Target, the bacterial Variable large protein: MMANIVADLENIFSSVVTGAGDVVSSITNSTKGVVVKTTKAGGEVATTAIDTVGKVVSEGVNAASRAGVSSAQAVTGLVAGAIEGAKEVGEDVGTTTIEVSRGAIKGVSQVGGDVGEAAVSAVEGAIKAAGDIGADSGELAKGAVLGVLKAADEIGSEAGGIVKKALLGAVSLPHDIIDALLNGQDNK

Starting design, a 65-residue minibinder: SRNKRNLAMWQAVQAAKNVIDKEGKLTKKQVDAFRKAYDALAEKYGFSEFEKELFAEFLEKYKEN

The predicted pose of the binder on its target:
């Protein structure tokens, strides 16, 4: 079961490439299933759940790249599905949102993708998940922003500027939240 | 509520992105339709002028020549 996470992710993206329909929703639902199954099957030890969810997202980005699926759609679906799976298994969605958003940026960086675009997609995924599970979209969006900025800092000095610029200009995001986080007071 | 506002904004952009992903560009009629739908959501949920400008720029970026 646990050894098949990569194979499960490859099957998700192969199905997306060959199928019609809403790509983001398909990735979301399938990713939720992977997280729930993997956490229950191998997660008799709760301490691995956060690492697992972050790895599902980063490995999912790698699998999407191999399958020719858009990194943006993959990140949105993977992040949303991982948050929804974490909710179902009783994990803290706030912490999960930070870690899966961080994992998304790391995954996109590994495949040479656009980390600014990925940052926007991760926040979109958090907003989608909040809508799907009835959580506060502002709080999950904040977590996603924190996670993508953490990953950008770990990648290198220029990635943070790229991520910030992409978030501030994003057409799909609520700019009252983005402005407060990125142009507001650092002391809050 | 704020969740419905944030989700509606994202969903409107996703609808346009889905067409762009499948067709590569937006026709002039599609741009007009998406702009009109977005303006209605902006009135209902209180999107800012900046957010409306970003959406208009996004549509123009993908509009057929």
């Amino acid at each position: 079961m646990m050894a098949n996470i990569v194979a499960d992710l490859e099957n998700i993206f192969s199905s997306v490439v060959t199928g019609a329909g809403d790509v983001v929703s398909s990735i979301t639902n399938s990713t939720k299933g992977v997280v729930v199954k993997t956490t229950k099957a191998g997660g008799e030890v709760a301490t691995t759940a956060i690492d697992t969810v972050g790895k599902v997202v980063s490995e999912g980005v790698n699998a999407a790249s191999r399958a020719g699926v858009s990194s943006a759609q993959a990140v949105t679906g993977l992040v949303a599905g991982a948050i929804e799976g974490a909710k179902e298994v009783g994990e803290d969605v706030g912490t999960t949102t930070i870690e899966v958003s961080r994992g998304a940026i790391k995954g996109v960086s590994q495949v040479g993708g656009d980390v600014g675009e990925a940052a926007v997609s991760a926040v979109e995924g958090a907003i989608k998940a909040a809508g799907d599970i009835g959580a506060d979209s502002g709080e999950l969006a904040k977590g996603a922003v924190l996670g993508v900025l953490k990953a950008a800092d770990e990648i290198g000095s220029e990635a943070g500027g790229i991520v910030k610029k992409a978030l501030l200009g994003a057409v799909s995001l609520p700019h009252d939240i983005i402005d407060a986080l990125l142009n507001g007071q650092d002391n809050k | 509520s704020r969740n419905k506002r944030n989700l509606a904004m994202w969903q409107a952009v996703q609808a346009a992105k889905n067409v762009i992903d499948k067709e590569g560009k937006l026709t002039k009629k599609q741009v007009d339709a998406f702009r009109k739908a977005y303006d209605a959501l902006a009135e209902k949920y209180g999107f800012s002028e900046f957010e409306k400008e970003l959406f208009a720029e996004f549509l123009e970026k993908y509009k057929e020549n």

The site centered on a target loop at Ala170 to Pro174 and the helix beginning at His175. Binder helix 3 laid nonpolar side chains against target Val171 and His175, while helix 1 ran from target Asp176 and Ser137 across the loop to Glu124 and Gln73. All structures and changes in binding described here were computed, and none was measured in an experiment.

## Mutant 1: Lys17Arg

Lys17Arg, in helix 1, improved predicted binding and became the working design. Both side chains formed a salt bridge with target Glu124, but with arginine, binder Trp10 also hydrogen-bonded to that glutamate and Met9 reached target Pro174. The broader guanidinium group may have settled the helix more favorably.

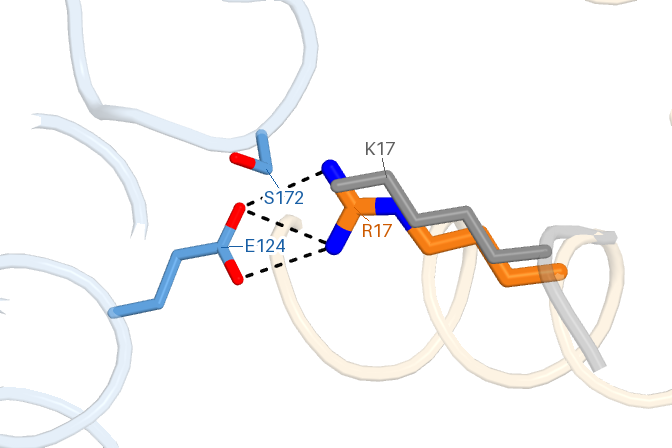
Lys17Arg is shown with the old side chain in gray, the new one in orange, and target Glu124 and Ser172 in blue. The close-ups each come from a single predicted structure, whose polar contacts are dashed; the text counts only contacts that most of the models share.

## Mutant 2: Asn3His + Met9Ala

With Asn3His + Met9Ala in helix 1, predicted binding was much weaker, and the complex could not be modeled reliably. Asn3 had hydrogen-bonded to the target backbone at Ala135 and Ser137, while Met9 had covered target Ser172 to Pro174. Histidine may not have matched the amide's geometry, and alanine offered little packing surface, so either could have been responsible.

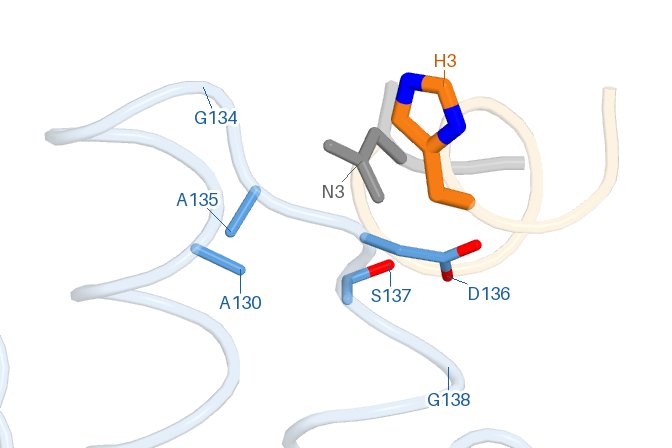
Asn3His is shown beside target Ala135, Asp136 and Ser137.

## Mutant 3: Phe50Met + Phe58Trp

Phe50Met + Phe58Trp, both in helix 3, reduced predicted binding. Met50 still lay against target His175 and Trp58 against Val171, while binder Asn3 lost its packing on target Ser137. The phenylalanines may have fitted better, but the largely preserved contacts did not show why.

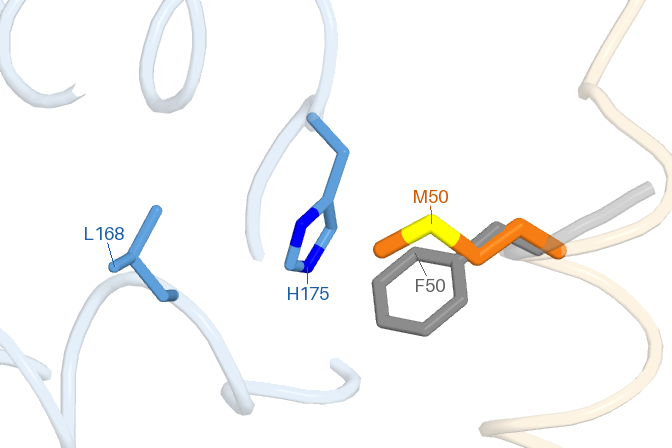
Phe50Met is shown near target Leu168 and His175.

## Mutant 4: Arg17Lys + Phe50Leu

The Arg17Lys + Phe50Leu mutant was predicted to bind far more weakly. Lys17 kept the salt bridge to target Glu124, but the contacts gained with arginine disappeared, and binder Met9 also left target Leu173. Leu50 still touched target His175. The reversion probably explained part of the decline, and losing the aromatic ring may have added to it.

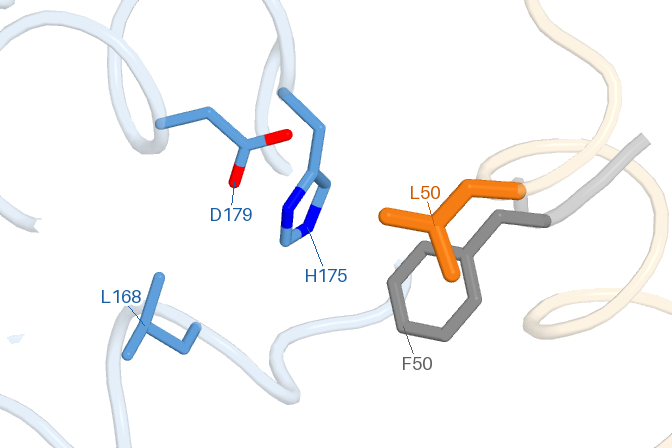
Phe50Leu appears with target Leu168, His175 and Asp179.

## Mutant 5: Asn3Lys

Asn3Lys alone sharply reduced predicted binding. Lysine rested against target Asp136 without forming a salt bridge, and the hydrogen bonds to target Ala135 and Ser137 were gone. This suggested that the target backbone here needed a short amide, able both to donate and to accept hydrogen bonds.

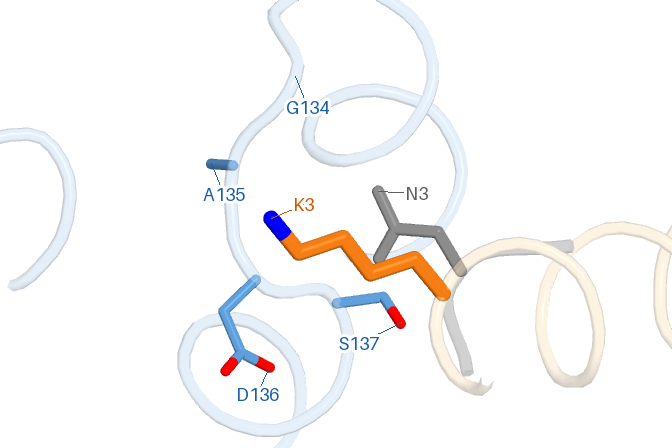
Asn3Lys is shown at target Gly134 to Ser137, with the old binder overlaid on the new pose.

## Mutant 6: Leu7Met + Arg17Pro

Predicted binding was far weaker after Leu7Met + Arg17Pro, and the binder's placement was uncertain. Leu7 had only grazed target Ile127, Lys128 and Gly131, whereas Arg17 had paired with target Glu124. Proline, which lacks the charge and disrupts helices, was the likelier cause, although it was not tested alone.

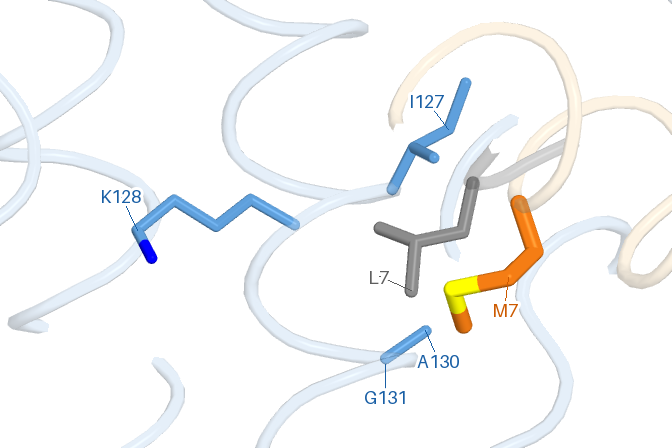
Leu7Met is shown near target Ile127, Lys128 and Gly131, with the mutant superimposed on the earlier design's pose.

## Mutant 7: Trp10Phe + Glu51Arg

Trp10Phe + Glu51Arg weakened predicted binding. Phe10 packed against target Thr76, Glu124 and Lys128 but could not hydrogen-bond to the glutamate. In helix 3, Arg51 bonded to the target backbone at Val171 and Leu173, whereas Glu51 had bonded at His175. A new salt bridge from binder Arg5 to target Asp176 evidently did not compensate, and the cost could not be assigned to one mutation.

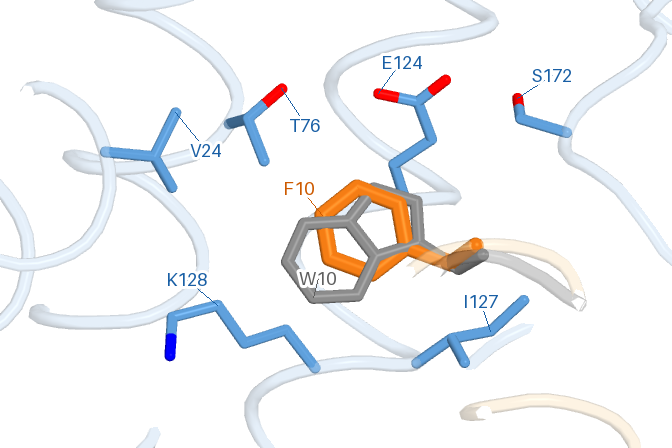
Trp10Phe is shown among target Thr76, Glu124, Ile127 and Lys128.

## Mutant 8: Trp10Tyr + Phe50Tyr

Trp10Tyr + Phe50Tyr strengthened predicted binding, and both mutations entered the working design. Tyr50 stayed against target His175 and added a hydrogen bond to the Leu168 backbone, while binder Leu54 gained contact with target Gly169. Tyr10 kept its packing on target Glu124 and Lys128 but lacked tryptophan's hydrogen bond, so that bond appeared dispensable. The Tyr50 hydroxyl offered a plausible explanation, though neither mutation was isolated.

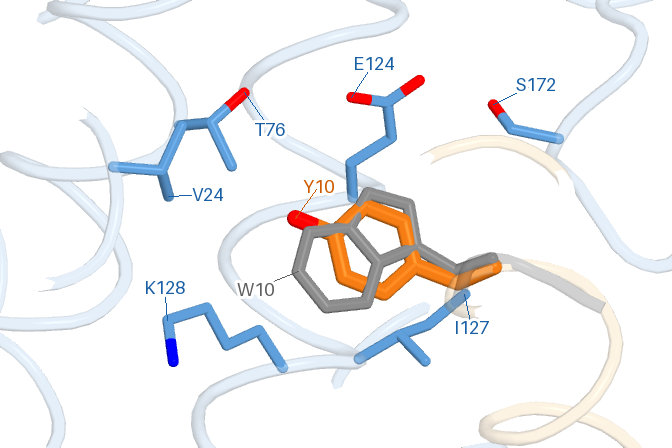
Trp10Tyr is shown among target Thr76, Glu124, Ile127 and Lys128.

## Mutant 9: Asn6Asp + Ala15Asp

The Asn6Asp + Ala15Asp mutant, altered in helix 1, was predicted to bind more tightly and became the working design. Asp6 retained the hydrogen bond to target Ser137 and the contact with Pro174, and now packed against Ser137 too. Binder Arg2 reached target Ile177, while Met9 left Pro174. Position 15 had no stable target contact before or after, which pointed toward Asp6 without excluding an indirect effect of Asp15.

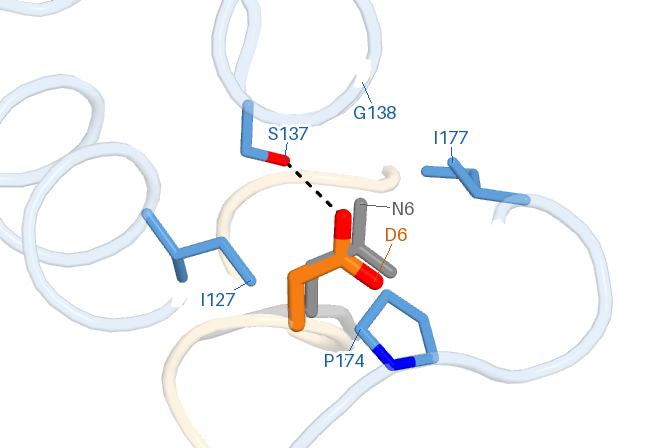
Asn6Asp appears with target Ser137, Pro174 and Ile177.

## Mutant 10: Asn3Val + Met9Phe

Asn3Val + Met9Phe greatly reduced predicted binding and yielded no dependable model of the complex. Valine's side chain could not replace the hydrogen bonds to target Ala135 and Ser137, consistent with the earlier substitutions at Asn3. A rigid ring may also have suited target Ser172 and Leu173 less well than flexible methionine.

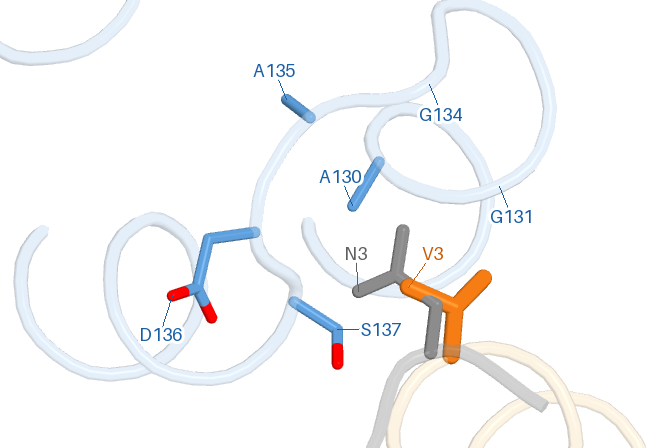
Asn3Val is shown beside target Ala135, Asp136 and Ser137.

## Mutant 11: Arg2Leu + Phe55Trp

Predicted binding was weaker with Arg2Leu + Phe55Trp. At the start of helix 1, leucine gave up the salt bridge to target Asp176 and the packing on Ile177, merely brushing the surface. In helix 3, Trp55 met target Val171 as phenylalanine had. The lost charge pair was the more visible cost, but the larger ring could have contributed.

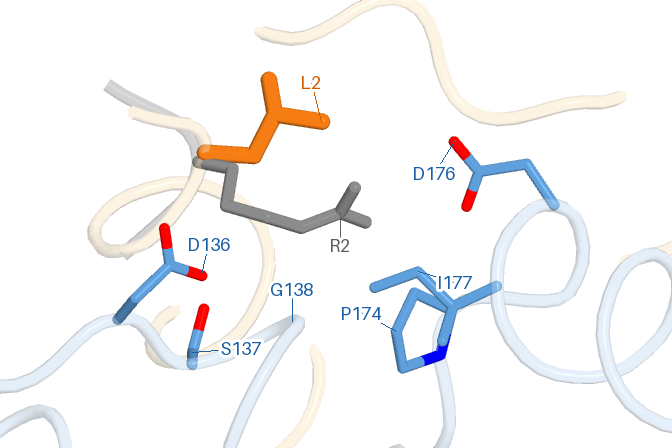
Arg2Leu is shown near target Ser137, Asp176 and Ile177.

## Mutant 12: Glu51Leu

Glu51Leu made predicted binding much weaker. It removed a negative charge near target Asp176 and kept contact with His175, but sacrificed the hydrogen bond to that histidine's backbone. Binder Tyr50 also lost its bond to target Leu168, and Leu54 lost target Gly169 and His175. Glu51 therefore seemed to position this stretch of helix 3, a role that outweighed any repulsion.

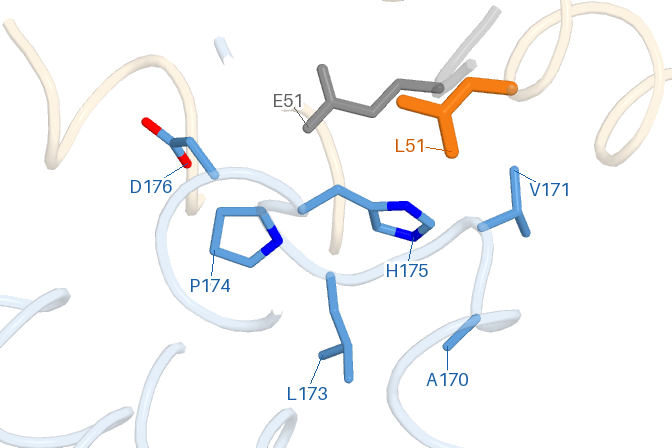
Glu51Leu appears with target Val171, His175 and Asp176.

## Mutant 13: Asp6Tyr + Met9Phe

With Asp6Tyr + Met9Phe, the binder was predicted to bind much more weakly. Tyr6 spread over target Ser137, Gly138, Pro174 and Ile177 but lost the Ser137 hydrogen bond. Phe9 touched target Pro174 instead of Ser172 and Leu173, and binder Arg2 switched its salt bridge from target Asp176 to Asp136. The added bulk apparently disturbed a region better served by slimmer side chains.

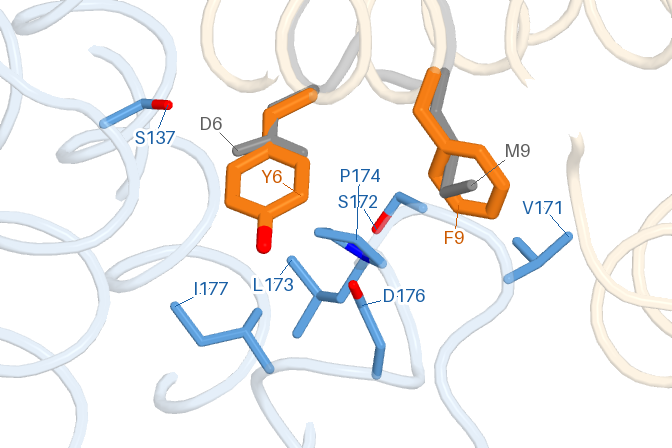
Asp6Tyr + Met9Phe is shown against target Ser137, Ser172, Leu173 and Pro174.

## Mutant 14: Leu7Val + Leu54Glu

Leu7Val + Leu54Glu reduced predicted binding. Position 7 stayed at the fringe of the interface. In helix 3, Glu54 gained a hydrogen bond to target His175 but lost leucine's packing on Gly169 and Val171, and binder Tyr50 no longer bonded to target Leu168. A carboxylate seemed a poor exchange for nonpolar coverage of the loop, although Val7 may have shared the cost.

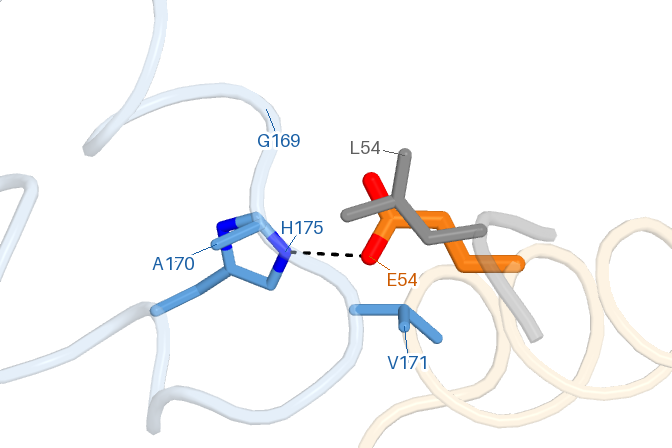
Leu54Glu is shown beside target Gly169, Val171 and His175.

## Mutant 15: Asp6Asn + Leu54Glu

Asp6Asn + Leu54Glu left predicted binding far weaker. Asn6 still hydrogen-bonded to target Ser137 but no longer packed against it, and binder Arg2 and Met9 lost target Ile177 and Leu173, respectively. Glu54 bonded to target His175 and this time touched Val171, yet the bond from binder Tyr50 to target Leu168 was again missing. The steeper decline than in mutant 14 supported, without proving, a preference for aspartate at position 6.

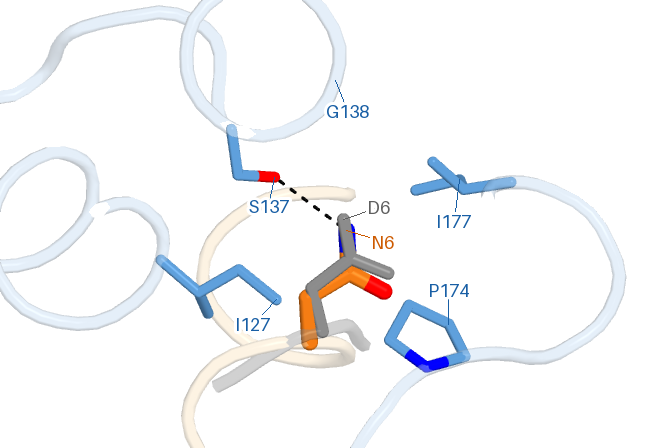
Asp6Asn appears with target Ser137, Pro174 and Ile177.

## The resulting design

Mutant 9 was the best overall, with much stronger predicted binding than the starting design. It carried Asn6Asp + Trp10Tyr + Ala15Asp + Lys17Arg + Phe50Tyr.

Final sequence: SRNKRDLAMYQAVQDARNVIDKEGKLTKKQVDAFRKAYDALAEKYGFSEYEKELFAEFLEKYKEN

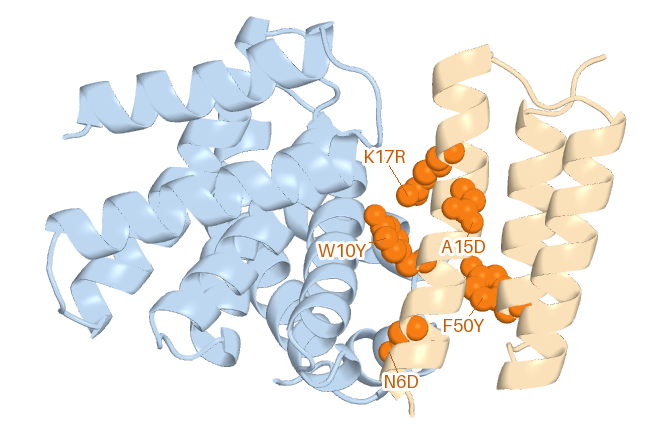
The whole final complex is shown with the target in pale blue, the binder in pale orange, and side chains changed from the start as orange spheres.

## What the target wanted

In helix 1, the predictions favored Asn3 for bonding to the target backbone at Ala135 and Ser137, and arginine over lysine at position 17 opposite target Glu124. Paired mutations gave less direct support to positive Arg2 at target Asp176, compact Asp6 at Ser137, and flexible Met9 along Ser172 and Leu173. Aromatic Tyr10 supplied packing against target Glu124.

In helix 3, they favored Glu51 for its bond to the target His175 backbone, probably aided by the ring and hydroxyl of Tyr50. Nonpolar Leu54, Phe55 and Phe58 covered target Val171. Binder Val13 on the same loop and Asp21 at target Gln73 completed the interface but were never varied.

The predictions argued most directly against giving up the backbone hydrogen bonds made by Asn3 or Glu51, even for an apparently better charge match. More tentatively, they disfavored proline within helix 1, aromatic bulk at positions 6 and 9, nonaromatic residues at 50, a negative charge at 54, and tryptophan at 55 or 58.